An antibody Fv against an XRE family transcriptional regulator

We begin with an antibody Fv whose heavy and light chains both rest on a largely helical target, a transcriptional regulator of the XRE family.

Target sequence: MLYANCAAILSETAVELSVQMLQEMEDRREAVAARLVRIREIHGLDKKTFAERAGMTPQTYGAFENATRDLSLEAAKKLRKTYGVTLEFMYFGKIEDLPHRIATQL

Starting design: VH: EVTLKESGPALVKPTQTLTLTCTFSGFSLSDFFMKAGWIRQPPGKALEWLANILDTGIKNYNPSLKNRLTISKDTSKNQVVLTMTNMDPVDTATYYCARIYHDAPDVWGQGTMVTVSS VL: DIQMTQSPSSLSASVGDRVTITCLASEDIFNYLAWYQQKPGKAPKLLIYAAGRLQSGVPSRFSGSGSGTDYTLTISSLQPEDFATYYCQQTLTYPFTFGGGTKVEIK

Here is the predicted structure of the unmutated complex.
């Protein structure tokens, strides 16, 4: 329900202040999911390819992106290793430590 | 309120290139998370996904048509453009542009009917 | 490409009936499935995304369920405005293929 609200905001407003919104979406499951979607879209990948490159099934990854499960530390480490995104961004929305290449594409 | 409007020719001759333009109102194409795509529907038949363009500018195409399709955006005009080369009568269809959310078109234009014949 | 097979291709039903439409994917699509309603001469309208999440503004009589390769759209009590063609679409991997459609007609 909260993920649906975050998703509705993303779909309806198309999001003039998007970096600030990602930071301010709090650290709830839905906010984590929204940041994962953004990371995947920065890379231009569909859900299957994004998950499999990080060593996850689409089912496992999909649960995180759809906010039906909390992002596990194990999965977060795989995404960090594969895509260079930071744990603090995924869990808490902190952009300060993101690699410049990723931060400028948010 | 996001609205989309397709524009382009209603009639195209075989072998010609089709150019369709989708104009967005209510949102800017430079906005965060703004994705767009094109879908077509031949008369009386099912929908067929053609292409999308992500807010980052990354483009994805239906592989069965990739040699014929080009999608682009013009942020200054708030438009997304589809070009399809070497048109054939089997390409006769209604062409829809759409805003994309979770890889699904959630807001559709009214569609524009394109007929390919001599 | 993932093939999406809808059944039935058409059905006739009365107002108040429970209607179920099935969508079968040629491989597991991990709940990455959307449902659309299309009335004659109109653009499709998104009803459900992620297999079971209801789009804003869509009546609660519409619901989606399923997993793996098998998915269903259910209309719990058919209304006059629900006579339309319904399509599913997988949203897992490119190209994002659609089903062939199910036409729901008044009996």
């Amino acid at each position: 329900m909260l993920y649906a609200n975050c998703a509705a905001i993303l779909s309806e407003t198309a999001v003039e202040l998007s970096v600030q919104m990602l930071q301010e979406m709090e650290d709830r499951r839905e906010a984590v999911a929204a940041r994962l979607v953004r990371i995947r879209e920065i890379h231009g990948l569909d859900k299957k390819t994004f998950a499999e490159r990080a060593g996850m099934t689409p089912q496992t990854y999909g649960a995180f992106e759809n906010a039906t499960r909390d992002l596990s530390l194990e999965a977060a480490k795989k995404l960090r290793k594969t895509y260079g995104v930071t744990l603090e961004f995924m869990y808490f929305g902190k952009i300060e430590d993101l690699p410049h290449r990723i931060a400028t594409q948010l | 309120e996001v609205t989309l409007k397709e524009s382009g020719p209603a009639l195209v001759k075989p072998t010609q290139t089709l150019t369709l333009t989708c104009t967005f109102s209510g949102f800017s194409l430079s906005d965060f998370f703004m994705k767009a795509g094109w879908i077509r529907q031949p008369p009386g038949k099912a929908l067929e996904w053609l292409a999308n363009i992500l807010d980052t500018g990354i483009k994805n195409y239906n592989p069965s048509l990739k040699n014929r399709l080009t999608i682009s955006k013009d942020t200054s005009k708030n438009q997304v453009v589809l070009t399809m080369t070497n048109m054939d009568p089997v390409d006769t269809a209604t062409y829809y542009c759409a805003r994309i959310y979770h890889d699904a078109p959630d807001v559709w234009g009214q569609g524009t009917m394109v007929t390919v014949s001599s | 490409d993932i093939q999406m097979t809808q059944s039935p291709s058409s059905l006739s039903a009365s107002v108040g009936d429970r209607v179920t439409i099935t969508c079968l994917a040629s491989e597991d699509i991990f709940n990455y499935l959307a449902w659309y309603q299309q009335k004659p001469g109109k653009a499709p309208k998104l009803l459900i995304y992620a297999a079971g999440r209801l789009q804003s503004g869509v009546p609660s009589r519409f619901s989606g369920s399923g997993s793996g390769t098998d998915y269903t759209l259910t209309i719990s009590s058919l209304q006059p405005e629900d006579f339309a063609t319904y399509y599913c679409q997988q949203t897992l991997t490119y190209p994002f293929t659609f089903g062939g459609g199910t036409k729901v007609e008044i009996k």

These structures and binding effects are all computed, so experiments might tell a different story. Numbering runs sequentially along each chain; antibody residues are marked heavy or light, and all others belong to the target.

On one side, heavy Phe32 and heavy Phe33 lie against the helices around Arg38. On the other, the third light-chain loop follows Asp46, Lys47 and Lys48. Salt bridges span the site, including heavy Lys35 with Glu41 and heavy Asp55 with Arg38. We compare each trial with the best design so far, which we call the baseline.

1. We change light glutamate 27 to isoleucine, replacing a salt bridge partner of Lys48. The variant is predicted to bind worse, and we set it aside. It has no reliable pose to inspect, but losing the charge pair is a plausible cause.

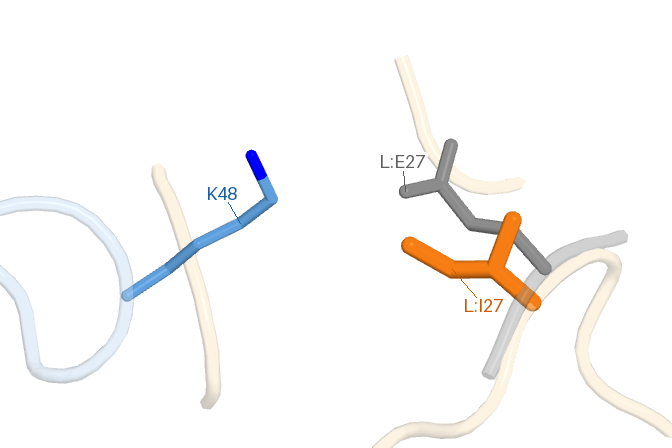
Light glutamate 27 to isoleucine, with the old side chain gray, the new one orange and target Lys48 blue. Only one of the repeated predictions is pictured each time, with dashes for its possible hydrogen bonds; the text counts only contacts that most of the models share.

2. Heavy aspartate 103 to leucine alters a residue in the third heavy-chain loop that pairs with Arg40 and Lys47. Predicted binding is far weaker, so the aspartate stays. The variant cannot be placed with confidence. Leucine is similar in size but uncharged, which suggests that this basic patch needs an acid.

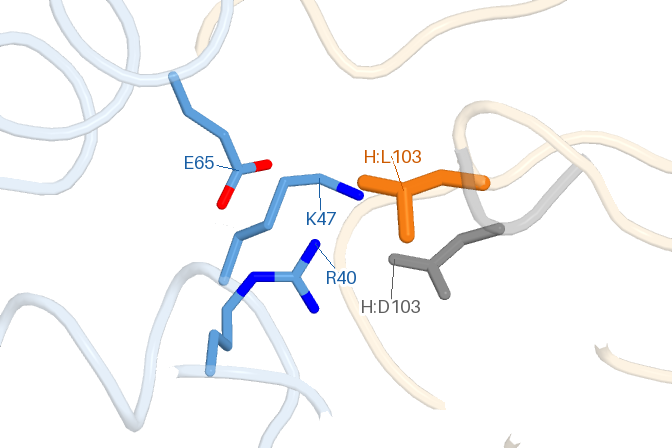
Heavy aspartate 103 to leucine, overlaid on the earlier pose near Arg40, Lys47 and Glu65.

3. Light phenylalanine 30 to leucine replaces a ring resting on Pro58 and Gln59. This is expected to reduce affinity greatly, and the baseline stands. No dependable pose emerges. Perhaps branched leucine fits this helix surface less well than a flat ring and offers no polar interaction in exchange.

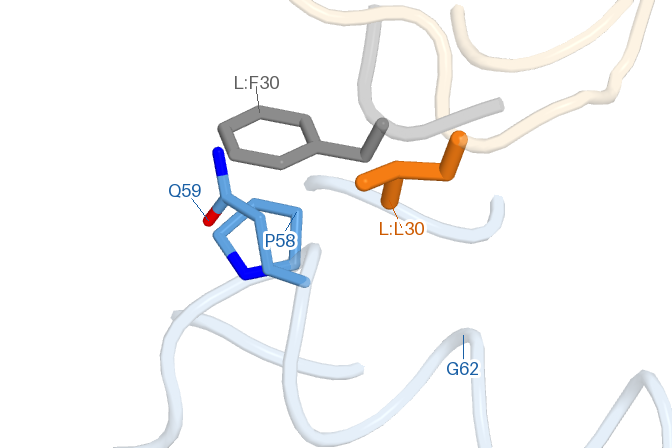
Light phenylalanine 30 to leucine, beside Pro58, Gln59 and Gly62.

4. Now take heavy tyrosine 101 to isoleucine, where the tyrosine only grazes Ser11. The variant is predicted to bind better and becomes the baseline. Isoleucine settles against target Tyr3, so a compact hydrophobic side chain may fit here more readily than the larger ring.

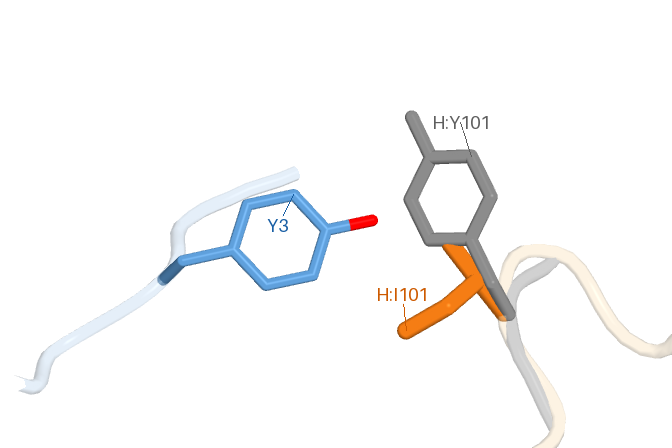
Heavy tyrosine 101 to isoleucine near Tyr3, with the earlier binder overlaid on the variant's pose.

5. Four changes come together: heavy phenylalanine 32 to tyrosine, heavy histidine 102 to threonine, light phenylalanine 30 to asparagine and light threonine 93 to serine. Beforehand, heavy Phe32 touches Ser18, Met21, Leu22 and Arg38, and heavy His102 skims Lys47. Light Phe30 covers Pro58 and Gln59, while light Thr93 hydrogen-bonds to Asp46 and touches Lys48. The set is predicted to boost binding, and all four carry forward. Heavy Tyr32 hydrogen-bonds to Arg38 and nestles among Leu17, Ser18, Val19, Leu22 and Leu106. Heavy Thr102 meets Leu10, light Asn30 hydrogen-bonds to the Gln59 backbone, and light Ser93 keeps its predecessor's contacts. The added hydrogen bonds may help, but we cannot credit any single change.

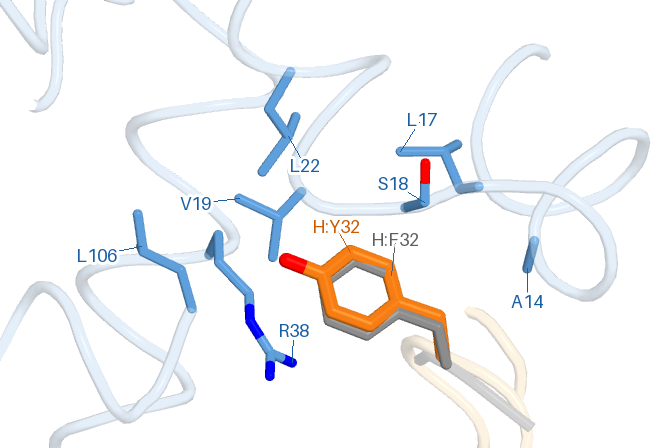
Heavy phenylalanine 32 to tyrosine near Ser18, Leu22 and Arg38, with the earlier binder overlaid on the variant's pose.

6. Heavy aspartate 31 to isoleucine replaces an acid lying against Val15. Predicted binding is about the same, so we keep the aspartate. Isoleucine finds no lasting contact, and nearby packing shifts. A hydrophobic neighbour apparently does not ensure that a hydrophobic replacement will engage it.

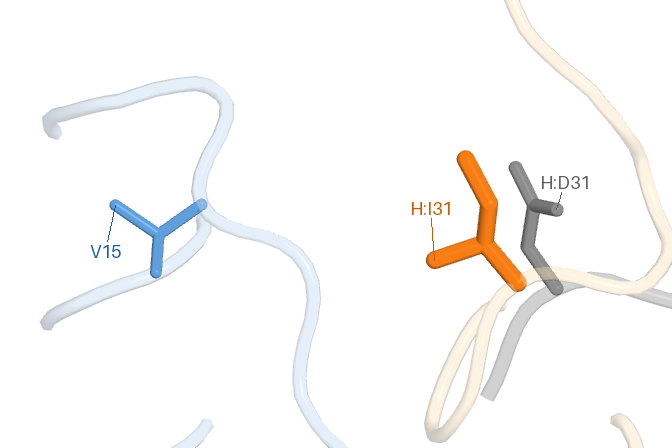
Heavy aspartate 31 to isoleucine, beside Val15.

7. With heavy aspartate 103 to glutamine, we replace the partner of Arg40 and Lys47, which also sits near the like-charged Glu41. The variant is predicted to bind far worse and is dropped. Glutamine hydrogen-bonds to Asn66 but cannot form salt bridges. Taken with the leucine result, this suggests that the position needs negative charge, and polarity alone is insufficient.

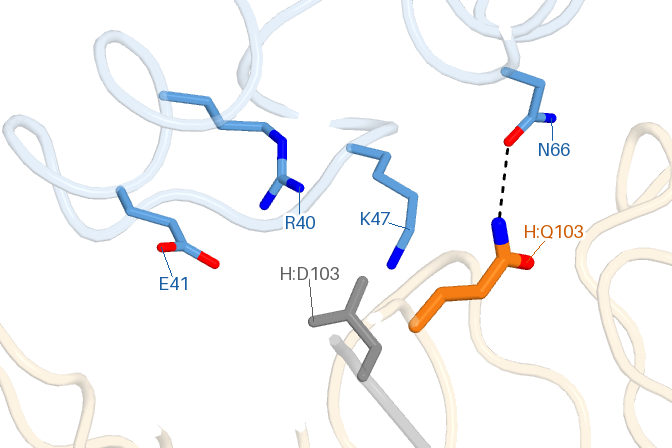
Heavy aspartate 103 to glutamine, among Arg40, Glu41, Lys47 and Asn66.

8. Heavy tyrosine 32 to leucine exchanges the ring that hydrogen-bonds to Arg38 and lies among Leu17, Val19, Leu22 and Leu106. This is predicted to diminish binding, so tyrosine remains. Leucine reaches only Leu17, Ser18 and Arg38. It probably fills too little of the space, and its side chain cannot hydrogen-bond.

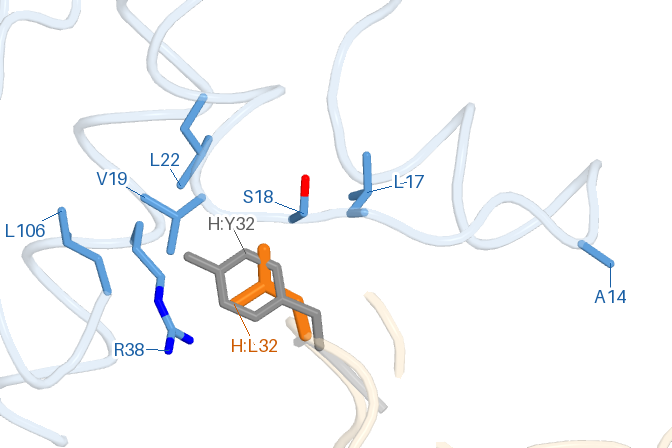
Heavy tyrosine 32 to leucine, among Leu17, Ser18, Val19, Leu22, Arg38 and Leu106.

9. Light asparagine 30 to tyrosine alters the residue that touches Gln59 and bonds to its backbone. Predicted binding is weaker, and we retain asparagine. The ring lies on Pro58 and Gln59 without that hydrogen bond, while heavy Tyr32 trades its Arg38 bond for backbone partners. Either shift could contribute.

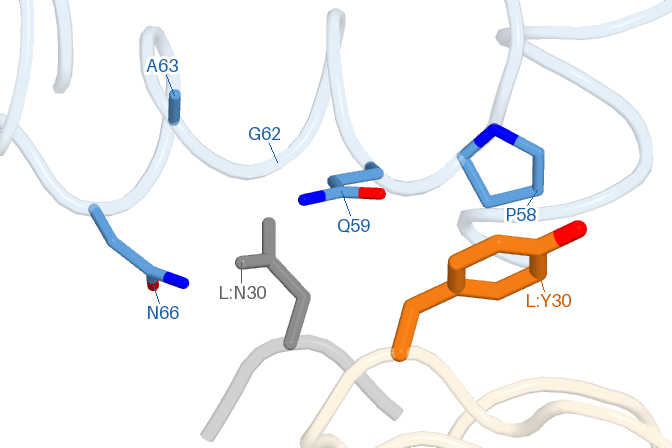
Light asparagine 30 to tyrosine, near Pro58, Gln59 and Gly62.

10. Consider light tyrosine 32 to aspartate. The tyrosine leans on Lys47 and Gly62 and hydrogen-bonds to the Gly62 backbone. The change is expected to enhance affinity and joins the baseline. Aspartate forms a salt bridge with Lys47, which lets go of heavy Asp103 and the light Thr91 backbone. Heavy Asp103 keeps Arg40 and no longer sits close to Glu41. Giving each basic residue its own acid may be the advantage.

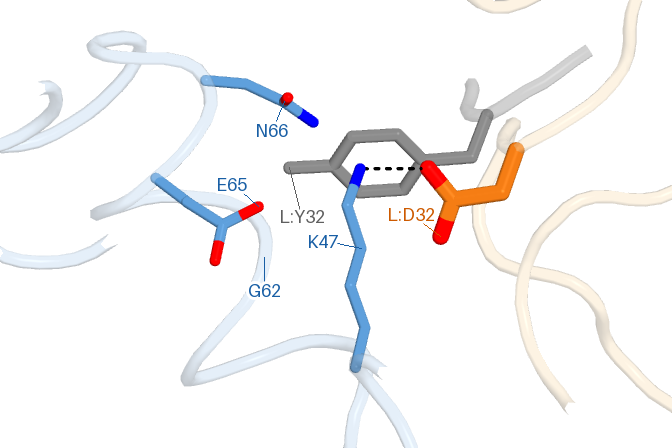
Light tyrosine 32 to aspartate, near Lys47, Gly62, Glu65 and Asn66.

11. Heavy alanine 104 to isoleucine enlarges a residue with no stable target contact. Predicted binding is essentially unchanged, and alanine stays. Isoleucine finds no partner either, so the extra bulk seems to add nothing to the interface.

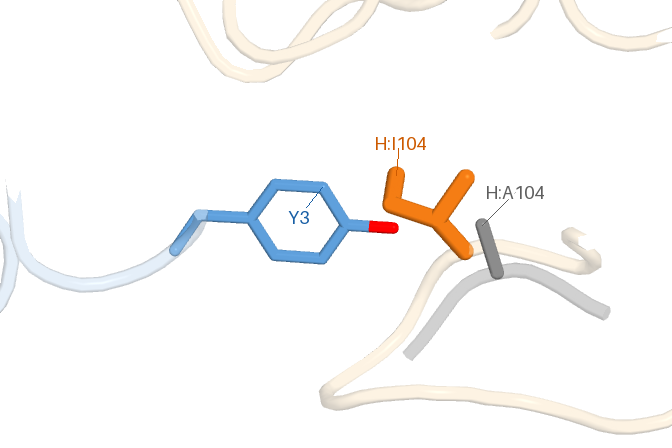
Heavy alanine 104 to isoleucine, with target Tyr3.

12. We combine heavy aspartate 31 to isoleucine, heavy methionine 34 to proline, heavy threonine 102 to valine and light aspartate 32 to leucine. The first two originals touch Val15, the methionine only faintly; heavy Thr102 now touches Ala7, and light Asp32 pairs with Lys47. The combination is predicted to bind far worse and is discarded. Its pose is uncertain. Losing the salt bridge or straining the backbone with proline could be responsible, but we cannot separate the effects.

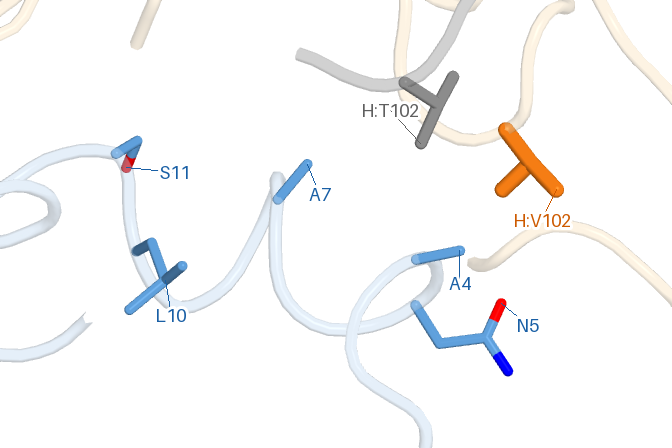
Heavy threonine 102 to valine, near Ala7, Leu10 and Ser11.

13. Light threonine 91 to serine trims a residue that no longer holds a steady target contact. Expected affinity hardly moves, and the baseline stands. Serine also stays clear of the target, suggesting that the missing methyl group matters little.

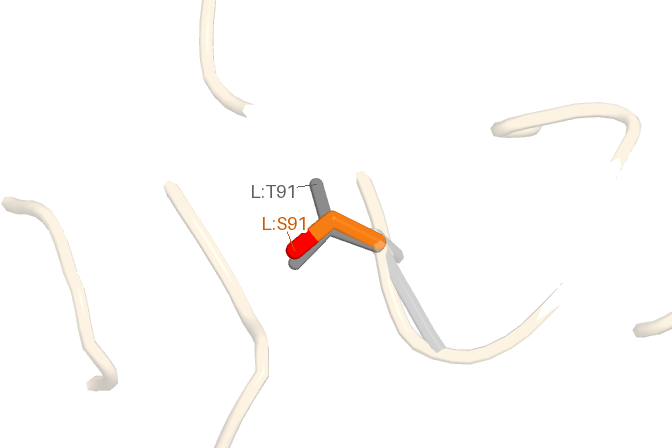
Light threonine 91 to serine, with no target residue close enough to show.

14. Light arginine 53 to serine shortens a side chain that brushes Ala4, Asn5 and Ala8. The variant is predicted to bind about as well, and we keep arginine. Serine loses those faint contacts, which probably contribute little.

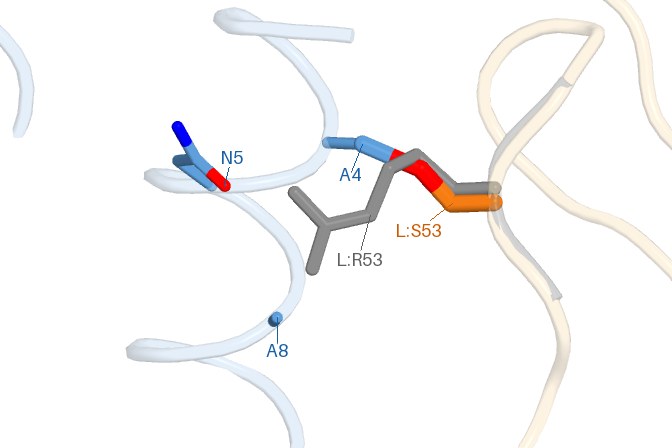
Light arginine 53 to serine, near Ala4, Asn5 and Ala8.

15. Light tyrosine 94 to phenylalanine removes the hydroxyl from a residue that lies against Asp46 and bonds to it through the antibody backbone. Predicted binding stays level, so tyrosine remains. Phenylalanine preserves these interactions and also touches Leu45. The ring and backbone appear to do the work.

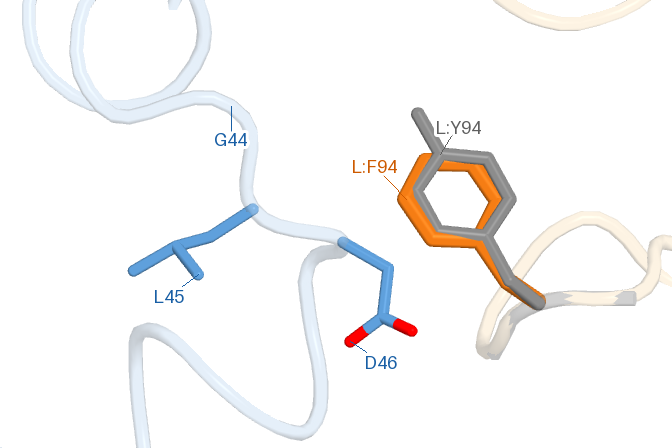
Light tyrosine 94 to phenylalanine, beside Gly44, Leu45 and Asp46.

16. Here we group heavy phenylalanine 27 to serine, heavy tyrosine 32 to leucine, heavy asparagine 60 to aspartate and light glutamate 27 to phenylalanine. In that order, the originals graze Val15, fill the space beside Arg38, skim Gly44 and pair with Lys48. The group is expected to reduce affinity, and none carries forward. Heavy Ser27 has no steady contact, heavy Leu32 reaches only Leu17 and Ser18, and heavy Asp60 still skims Gly44. Light Phe27 touches Lys48 and Pro58 without a salt bridge. The losses echo trials 1 and 8, though no change is isolated here.

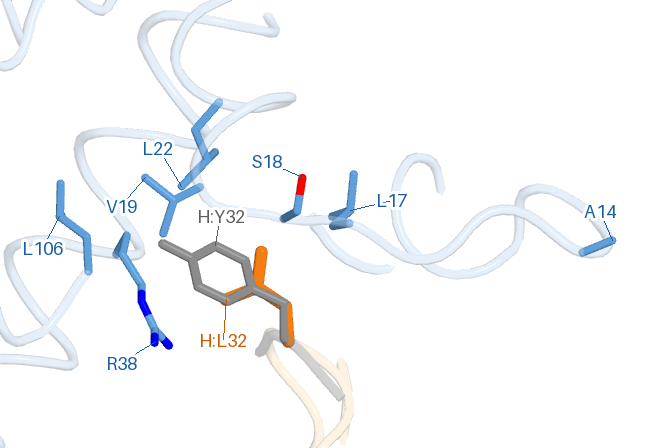
Heavy tyrosine 32 to leucine, near Leu17, Ser18, Leu22 and Arg38.

17. Light arginine 53 to lysine keeps the positive charge on a residue loosely touching Ala4, Asn5 and Ala8. Predicted binding is much the same, and the baseline holds. Lysine just brushes Ala4. As with serine, the position seems too peripheral to matter much.

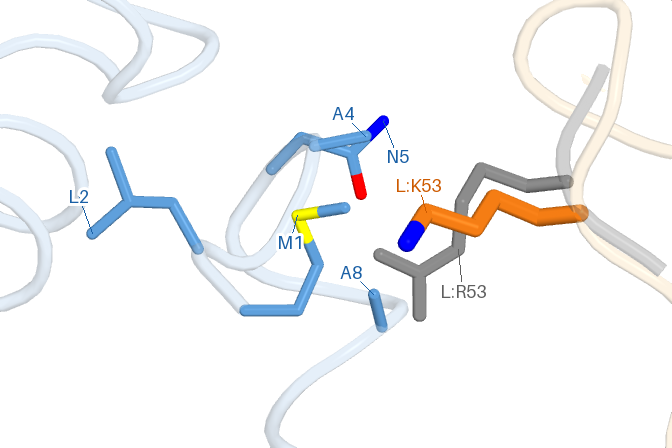
Light arginine 53 to lysine, near Ala4, Asn5 and Ala8.

18. We change heavy aspartate 31 to tryptophan, light aspartate 32 to glutamine, light arginine 53 to valine and light serine 93 to tyrosine. The originals respectively touch Val15, pair with Lys47, graze the region around Asn5 and rest on Lys48. Predicted binding is far weaker, so the baseline stays. Heavy Trp31 spreads over Ala14, Val15 and Glu16, light Val53 loses contact, and light Tyr93 meets Asp46 and Lys48. Light Gln32 hydrogen-bonds to Lys47, which pairs with heavy Asp103 again. Undoing the charge arrangement of trial 10 may hurt, but the bulky rings could also be responsible.

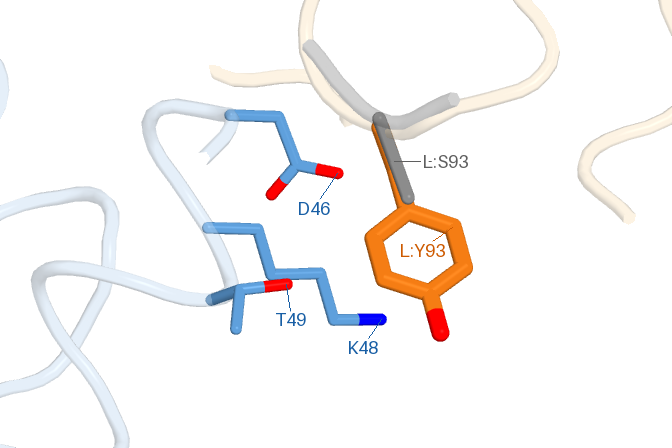
Light serine 93 to tyrosine, beside Asp46, Lys48 and Thr49.

The best design overall is the one from trial 10: VH: EVTLKESGPALVKPTQTLTLTCTFSGFSLSDYFMKAGWIRQPPGKALEWLANILDTGIKNYNPSLKNRLTISKDTSKNQVVLTMTNMDPVDTATYYCARIITDAPDVWGQGTMVTVSS VL: DIQMTQSPSSLSASVGDRVTITCLASEDINNDLAWYQQKPGKAPKLLIYAAGRLQSGVPSRFSGSGSGTDYTLTISSLQPEDFATYYCQQTLSYPFTFGGGTKVEIK

It carries heavy Tyr32, Ile101 and Thr102, together with light Asn30, Asp32 and Ser93. It is predicted to bind far better than the starting design, with moderate confidence in the modelled interface.

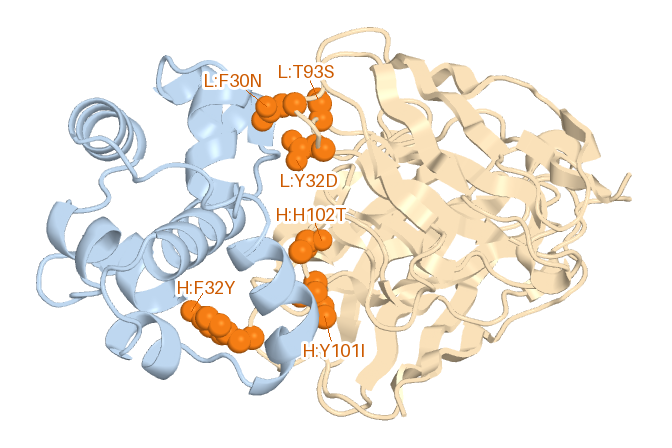
The whole final complex, with the target pale blue, the binder pale orange and side chains that differ from the start as orange spheres.

So what does this target want? The predictions favor a separate acid for each residue of its basic patch: heavy Asp103 for Arg40, light Asp32 for Lys47 and light Glu27 for Lys48. Beside Arg38, they favor a ring at heavy 32, where tyrosine both fills space and hydrogen-bonds. They prefer compact, hydrophobic isoleucine at heavy 101, which ends up against Leu10 and Ser11, and small, polar asparagine at light 30, which can bond to the backbone around Pro58 and Gln59.

The best design also retains heavy Phe33 packing, the salt bridges of heavy Lys35 and Asp55, and backbone hydrogen bonds from light 92 and 94, although no change isolates their value. Heavy 31 and 104 and light 53, 91 and 94 tolerate the single changes tried, without gain. The predictions argue against neutralizing the acids that face the basic patch, putting leucine at heavy 32, or putting leucine or tyrosine at light 30.